Reshaping a minibinder against a Tat pathway signal sequence domain protein

The target is a Tat pathway signal sequence domain protein from Paracoccaceae, and the sequence used may be just one domain of it. The binding site lies almost entirely on beta strands and mixes nonpolar side chains with a few acidic ones.

Target sequence: MVRTSLFALVVAGSAAAQDTGGIAVDLNRLDPADNACRLTFVAQNALAPLTALALETVLFDQAGRVAALTLFDFADLPQGSRRVRQFDVAGVACADVAQVLINGVAACTGDSTTPATCAQALRVTGSVDDVEVLQ

Starting sequence of the 69-residue binder: SFDEIREMVKDYIENRKSYTKEEVEELKRRVEEYAKENADEDEVVDVKFGDGDDDDDYEVNITIRRRPQ

Structure prediction before any mutation:
Amino acid sequence: MVRTSLFALVVAGSAAAQDTGGIAVDLNRLDPADNACRLTFVAQNALAPLTALALETVLFDQAGRVAALTLFDFADLPQGSRRVRQFDVAGVACADVAQVLINGVAACTGDSTTPATCAQALRVTGSVDDVEVLQ
Amino acid sequence: SFDEIREMVKDYIENRKSYTKEEVEELKRRVEEYAKENADEDEVVDVKFGDGDDDDDYEVNITIRRRPQ
């Protein structure tokens, strides 16, 4: 007779738990907005609550030239919850955006956080076809 | 320069709840003046603050482009 079912419960170690141990930032959409390109980010903070997060971000055009050098203010990010942040970059057409580089952490404020720990914990992804997101 | 603009707004970003509306408007004015005075002839610099009246999601966007040849 088998009692091995008890051992299987312990192995429910989720690989996803290791992947969620930081600040996840996904470029979710680009949408045209009156003489601008609207970038929609979805952020999820697994660290202690952040009262401020700001990311220096570079947009590259189809020719590989800098189309915009930006500072995106994500504001506060509570622990665990997803937050949607939208930014309109004036003078840039969405069709011209080929790459988005998260160039650095300009601000990160929270308990036991430093700019270095936030940069280390930052996980950047892209969900927009034909747009590459880099870190 | 972008670095100077970043330094000008950093305290606001980190301590926004300590700012009054008047202080935010003054900061916006100072940043816009700095950008106007320091933009290169062949660059366009656009600086945008959020509105700050409700659930104040702010964005600070700087667009640096070259003028077409």

The site centers on the target's strand from Ala67 to Asp73, along with Ala54, Glu56, the stretch from Phe87 to Gly91, and Ala106 and Ala107. The binder meets it mainly with its first helix and second strand. Each mutant is made from, and compared with, the best design so far, called the parent. All structures and effects here come from computational prediction, and real binding may differ.

1. What do R16N in the binder's first helix and N61R in its second strand do together? The predicted effect is strongly negative, and the parent stays. In the parent, Arg16 forms a salt bridge with the target's Asp73 and rests against Ala75, while Asn61 touches the target's Phe72 and hydrogen bonds to the backbone of Asp88. The mutant cannot be placed reliably on the target, so its contacts are unknown. Losing the charge pair is one plausible cause, but either swap could be responsible.

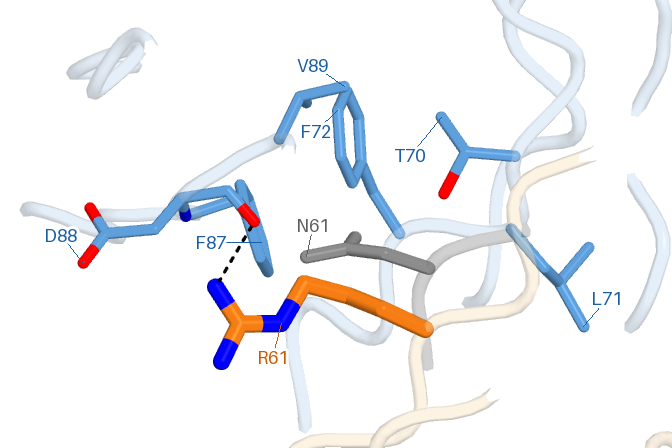
The N61R swap near the target's Phe72, Phe87 and Asp88, with the old side chain in gray, the new one in orange and target residues in blue. Here and below, any dashes link polar atoms that lie close in one sampled model; only those that persist from model to model count as bonds in the text.

2. How does the first helix respond to F2L and I13V? These swaps are expected to hurt, and neither is kept. Phe2 spreads across the target's Glu56, Leu69, Thr70 and Leu71, whereas leucine reaches only Glu56 and Leu69. Ile13 lies against the target's Ala54, Leu71 and Asp73, and valine retains only Asp73. Both smaller side chains let go of Leu71, which suggests that this nonpolar patch needs filling.

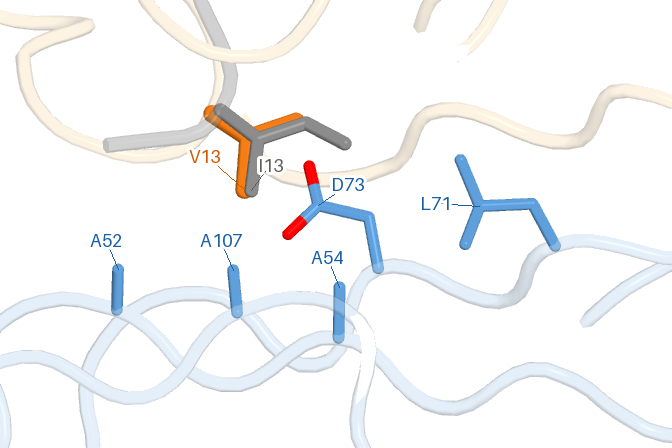
The I13V swap beside the target's Ala54, Leu71 and Asp73.

3. What about R6M in the first helix with I62L in the second strand? The predicted effect is negative, so the parent is unchanged. Arg6 gives up a salt bridge with the target's Glu56 and a contact with Ala106, and methionine settles against Leu71. Leu62 makes a backbone hydrogen bond with that same target leucine but lacks the side-chain packing of Ile62. The binder's Asn61 also loses hold of Phe72 and Asp88, so the cost may lie in a disturbed strand.

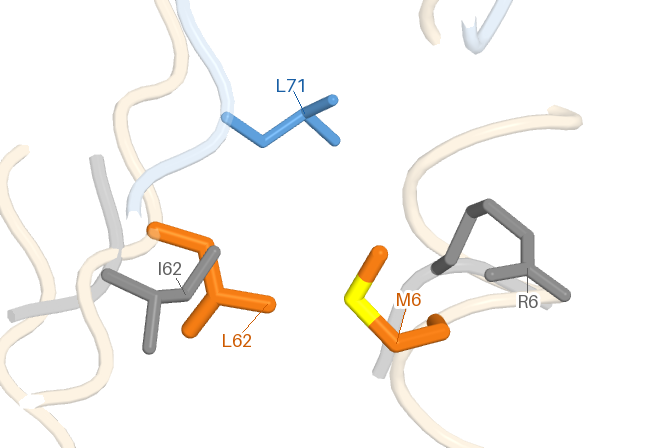
The I62L and R6M swaps around the target's Leu71, with the old binder laid onto the new pose.

4. What happens when R6I is paired with I64V in the second strand? The pair is expected to help, and this mutant becomes the parent. Ile6 trades arginine's contacts with the target's Glu56 and Ala106 for nonpolar packing against Leu71, so that salt bridge appears dispensable. Ile64 only grazes the target's Ala67 to Leu69, while Val64 forms a backbone hydrogen bond with Leu69. The smaller residue may let the strands pair more closely, although the credit cannot be divided between the swaps.

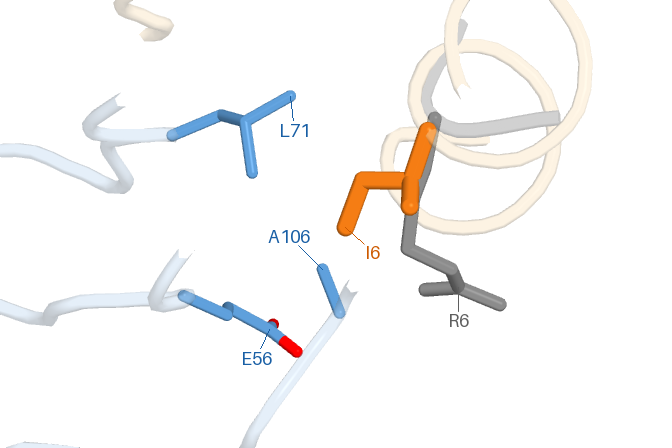
The R6I swap among the target's Glu56, Leu71 and Ala106.

5. How do E14H in the first helix and R65Q in the second strand fare? They are expected to hurt badly and are dropped. Glu14 rests on the target's Ala107, but histidine merely brushes Ala107 and Thr109. Gln65 keeps arginine's hydrogen bond to the backbone of the target's Ala90 and its contacts with Ala68 and Gly91, yet no longer packs against Ala90. The binder's Ile6 and Ile13 also slip off Leu71 and Asp73, respectively, hinting at a less well seated helix.

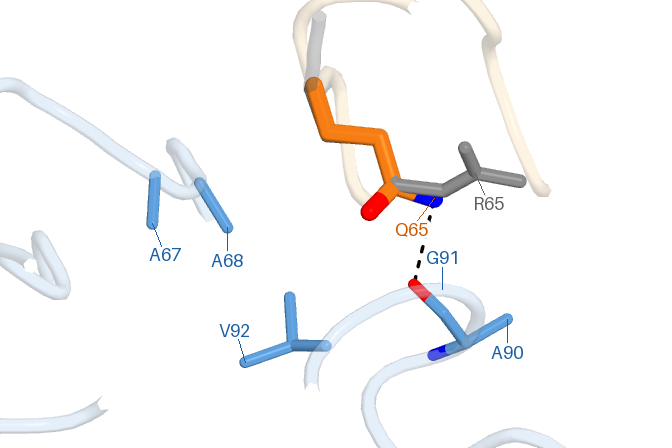
The R65Q swap next to the target's Ala68, Ala90 and Gly91.

6. What does N61Q do on its own? Its predicted effect is positive, and the swap is carried forward. In this parent, Asn61 offers just its hydrogen bond to the backbone of the target's Asp88. Glutamine keeps that bond and also lies against the target's Phe72 and Phe87, while the binder's Ile62 regains contact with Leu71. The extra methylene seems to let a neutral amide meet the aromatic rings without giving up its polar partner.

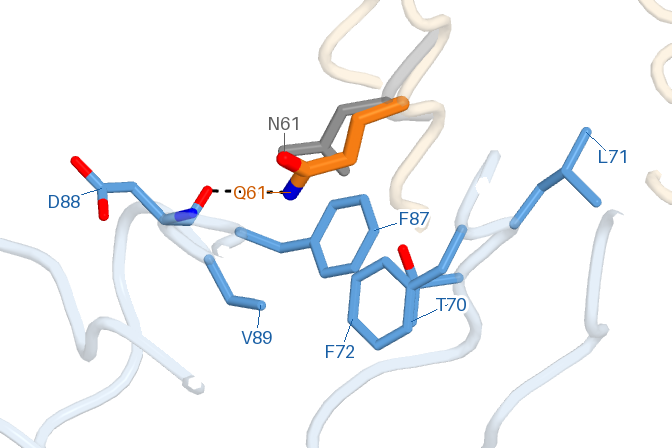
The N61Q swap with the target's Phe72, Phe87 and Asp88.

7. What comes of K10E in the first helix with I62A? The effect is predicted to be negative, and the parent stands. Lysine and glutamate at position 10 both only skim the target's Ala106. Ala62 preserves the backbone hydrogen bonds to the target's Thr70 and Leu71 but is too short to cover Leu71 as isoleucine does. That lost packing is the visible change, though bringing a negative charge toward a site with acidic residues may also matter.

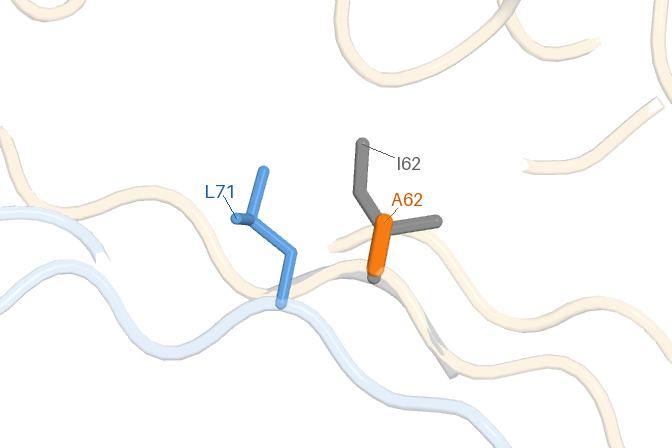
The I62A swap opposite the target's Leu71.

8. What do V60Y and T63I do to the second strand? They are expected to hurt considerably, so both are discarded. Val60 hydrogen bonds through its backbone to the target's Asp73, and Tyr60 replaces this bonding with simple packing. Ile63 touches the target's Thr70 and Val89 but has no hydroxyl to continue threonine's hydrogen bond to Thr70. Although the binder's Ile13 picks up Leu71, added packing apparently fails to repay the lost hydrogen bonds.

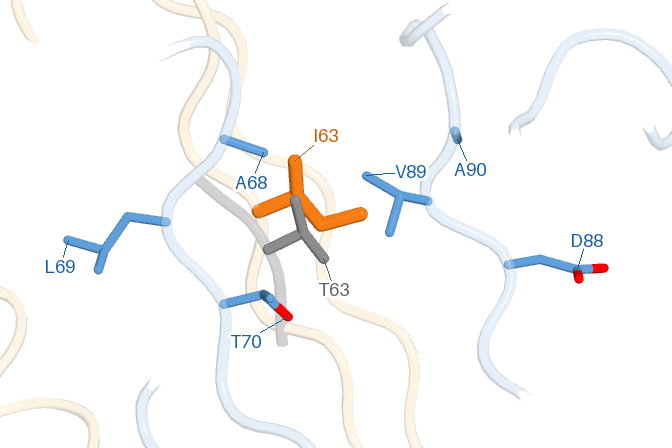
The T63I swap near the target's Thr70 and Val89.

9. What is the outcome of D40G and Y58P, both in binder loops? The predicted effect is positive, making this mutant the new parent. Position 40 has no lasting contact with the target in either form, and proline, like tyrosine, just grazes the target's Asp73. The contacts do not explain the gain. Glycine can ease a turn and proline can stiffen a loop, so the benefit may lie in the binder's own shape.

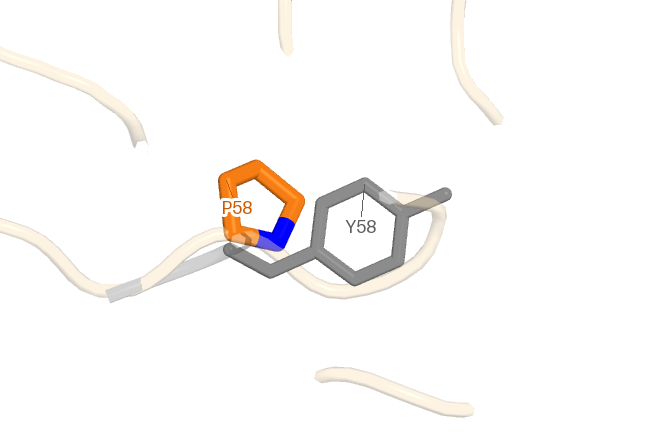
The Y58P swap, with no target residue close enough to be drawn.

10. What does V60I alone do in the second strand? The predicted effect is neutral, and valine stays. Isoleucine keeps the backbone hydrogen bonds to the target's Asp73 and adds packing against it. Meanwhile the binder's Ile13 loses Asp73 and Ile6 loses a contact with Glu56, so gains and losses may cancel.

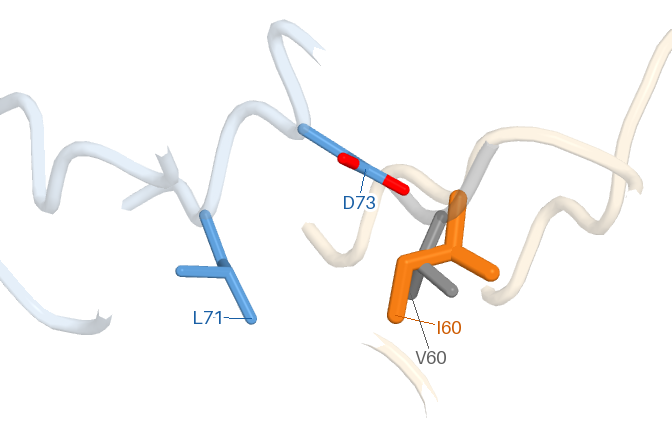
The V60I swap beside the target's Leu71 and Asp73.

11. How does the binder take S1M at its N-terminus with G50M in its first strand? These swaps are expected to help, and both pass into the parent. Neither serine nor methionine at position 1 engages the target consistently. Gly50 has no side chain to offer, whereas Met50 reaches the target's Phe87, a natural partner for a flexible nonpolar chain. This contact is the likelier source of the gain, which comes despite Ile6 losing touch with the target's Glu56, but neither swap is tried alone.

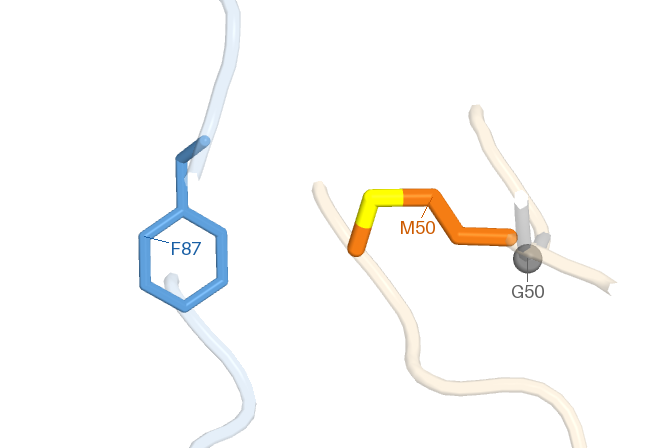
The G50M swap and the target's Phe87.

12. What about V31A in the second helix and G52I in a loop? Little change is predicted, and the parent is retained. Neither position holds a contact with the target before or after, which fits the flat result.

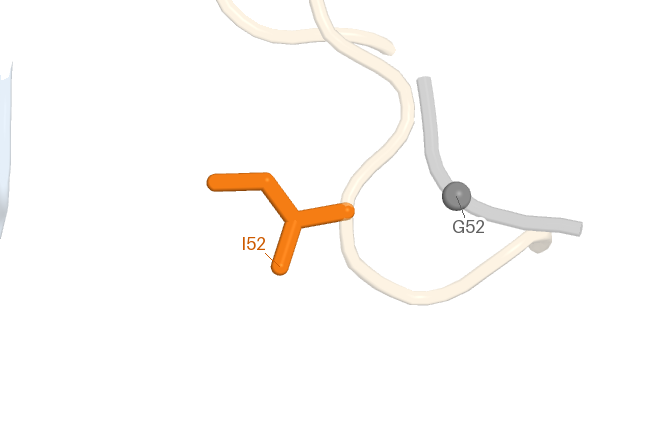
The G52I swap, with no target residue near enough to show.

13. What follows from combining R16Y with T63Q? The predicted effect is sharply negative, and the mutant is set aside. Tyr16 loses arginine's salt bridge with the target's Asp73 and its contact with Ala75, and only brushes Asp76. Gln63 extends beyond the target's Thr70 to Val89 and Ala90, hydrogen bonding to the Ala90 backbone. Elsewhere, the binder's Met50 leaves Phe87, and Glu59 exchanges its packing against Asp73 and Ala75 for a backbone hydrogen bond to Asp73. The lost charge pair and a strand shifted by the larger residue are both plausible causes.

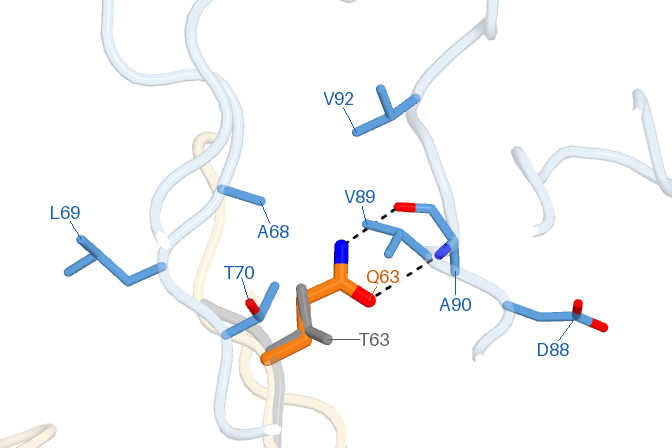
The T63Q swap among the target's Thr70, Val89 and Ala90.

14. What does the charge reversal E4K do in the first helix? It is expected to make little difference and is not adopted. Neither side chain stays in contact with the target. The binder's Lys10 gains a hydrogen bond to the backbone of the target's Ala106, with no evident benefit.

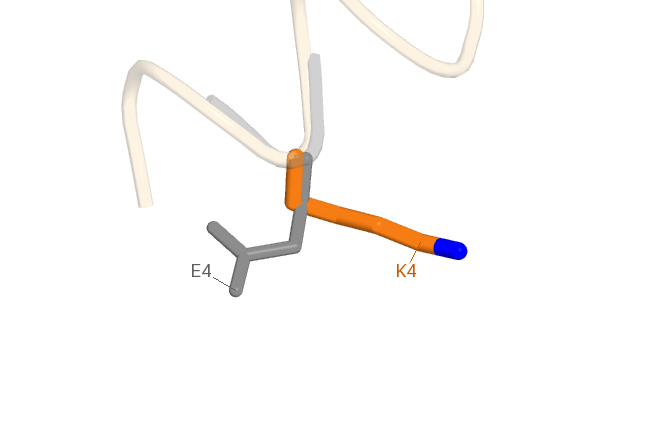
The E4K swap, with no target residue close enough to appear.

15. How do E59K and I62V play out in the second strand? They are expected to hurt, leaving the parent in place. Glu59 lies against the target's Asp73 and Ala75, while Lys59 makes only a backbone hydrogen bond to Asp73, with no salt bridge despite its charge. Val62 retains both the backbone bond and the packing with the target's Leu71. The binder's Met50 comes away from Phe87, so lost packing at positions 59 and 50 may explain the decline.

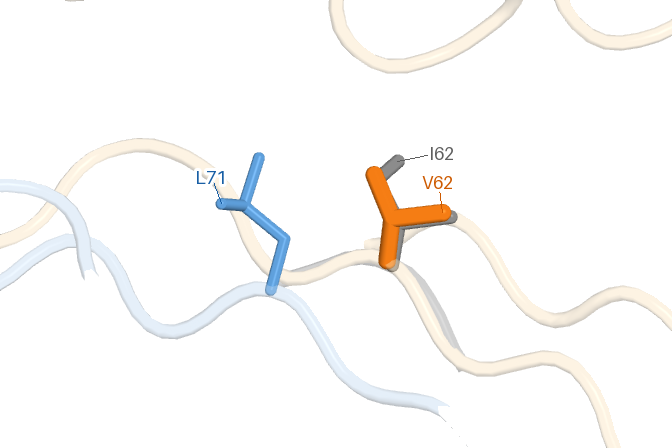
The I62V swap facing the target's Leu71.

16. What happens with V9G in the first helix and Q61N? The predicted effect is heavily negative, and neither swap survives. Val9 only skirts the target's Leu71 and glycine loses even that, besides being a poor helix former. Asn61 still touches the target's Phe72 but gives up Phe87 and the Asp88 backbone. It hydrogen bonds to Thr70 instead, as the binder's Ile62 and Thr63 now do. The result agrees with the earlier preference for glutamine, though a weakened helix may add to the damage.

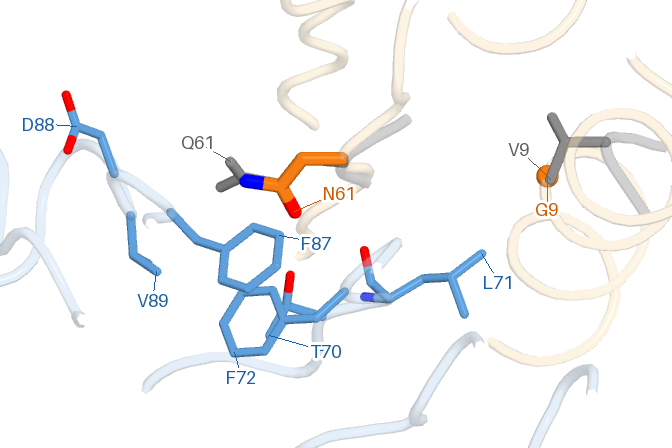
The Q61N and V9G swaps, shown with the target's Thr70, Leu71, Phe72, Phe87 and Asp88.

17. And I6N together with Q61K? These are expected to hurt a great deal, so the parent holds. Polar Asn6 only glances off the target's Glu56 and Leu71, where isoleucine sits firmly against Leu71. Lys61 keeps Phe72 and the backbone bond to the target's Asp88, and packs against Asp88, but misses Phe87. The binder's Lys48, Met50 and Glu59 lose Asp88, Phe87 and Ala75, respectively. New strand contacts with the target's Thr70 and Asp73 apparently cannot offset uncovering Leu71 and Phe87.

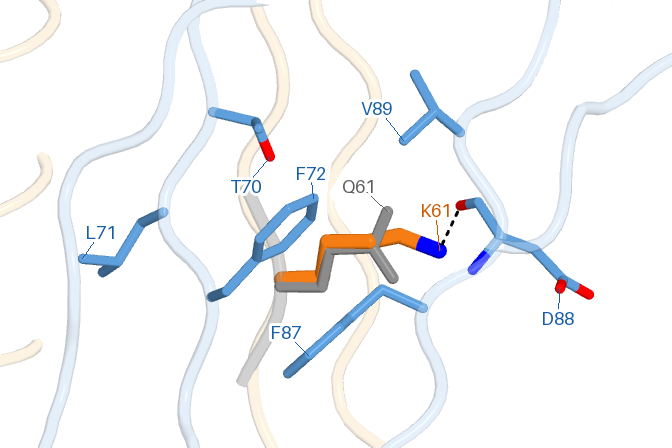
The Q61K swap near the target's Phe72, Phe87 and Asp88.

18. What does K48Y do in the first strand? No clear effect is predicted, and lysine remains. Lys48 hydrogen bonds to the backbone of the target's Asp88, whereas tyrosine makes only slight contact with Asp88 and Ala90. That bond therefore seems to contribute little.

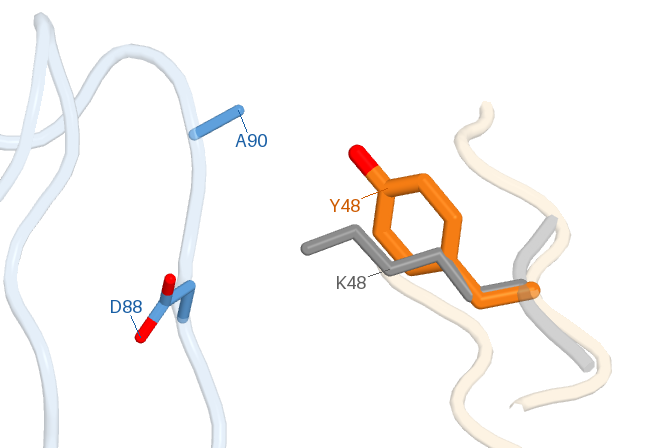
The K48Y swap beside the target's Asp88 and Ala90.

19. How do K10Y and E14M fare in the first helix? The predicted effect is strongly negative, and both are rejected. Lys10 skims the target's Ala106, while Tyr10 lands on Ala107, which Glu14 touches in the parent. Met14 moves to the target's Thr109, and the binder's Ile13 loses Asp73. The new side chains may displace the helix, but these contacts do not readily explain so large a drop.

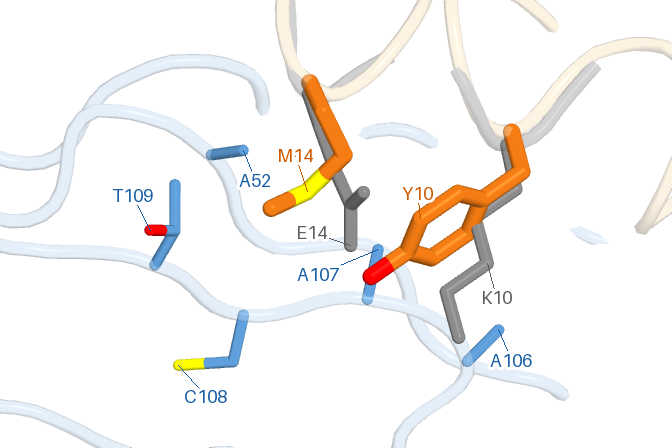
The E14M and K10Y swaps near the target's Ala106, Ala107 and Thr109.

The best design overall is mutant 11, which carries S1M, R6I, D40G, G50M, Y58P, N61Q and I64V. It is predicted to be far better than the start, with a confidently modelled interface.

Final binder sequence: MFDEIIEMVKDYIENRKSYTKEEVEELKRRVEEYAKENAGEDEVVDVKFMDGDDDDDPEVQITVRRRPQ

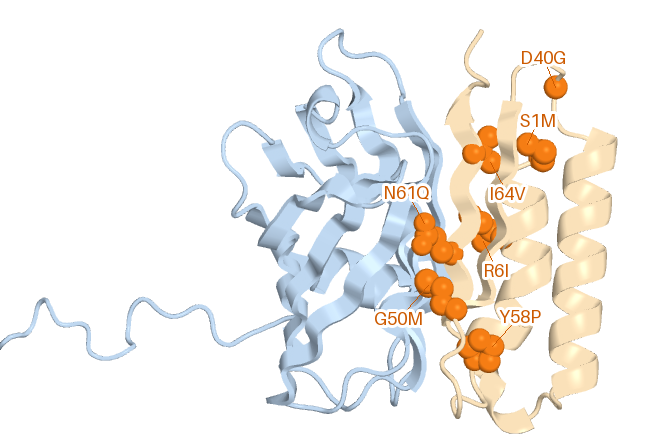
The whole final complex, with the target in pale blue, the binder in pale orange and side chains that differ from the start as orange spheres.

What does this target want from a binder? The predictions favor a strand that pairs with its own, with backbone hydrogen bonds from the binder's Val60, Ile62 and Val64 to the target's Asp73, Leu71 and Leu69. They also favor nonpolar cover around Leu71 and Ala54, supplied by the binder's Phe2, Ile6, Ile13 and Ile62. At position 61 the best supported choice is glutamine, which reaches the target's Phe72, Phe87 and Asp88 backbone, while methionine at position 50 adds packing against Phe87. Around the edges, the favored designs keep Arg16 paired with the target's Asp73, Arg65 against Ala90, and Glu14 and Glu59 resting on Ala107 and Ala75.

The predictions argue against shrinking the nonpolar side chains around the target's Leu71, putting a small polar residue at binder position 6, or using asparagine or a positive charge at 61. They also disfavor replacing Arg16, placing an aromatic ring at 60 and enlarging Thr63, even when new contacts appear. These warnings rest mostly on paired swaps, so the blame on any one position remains an inference.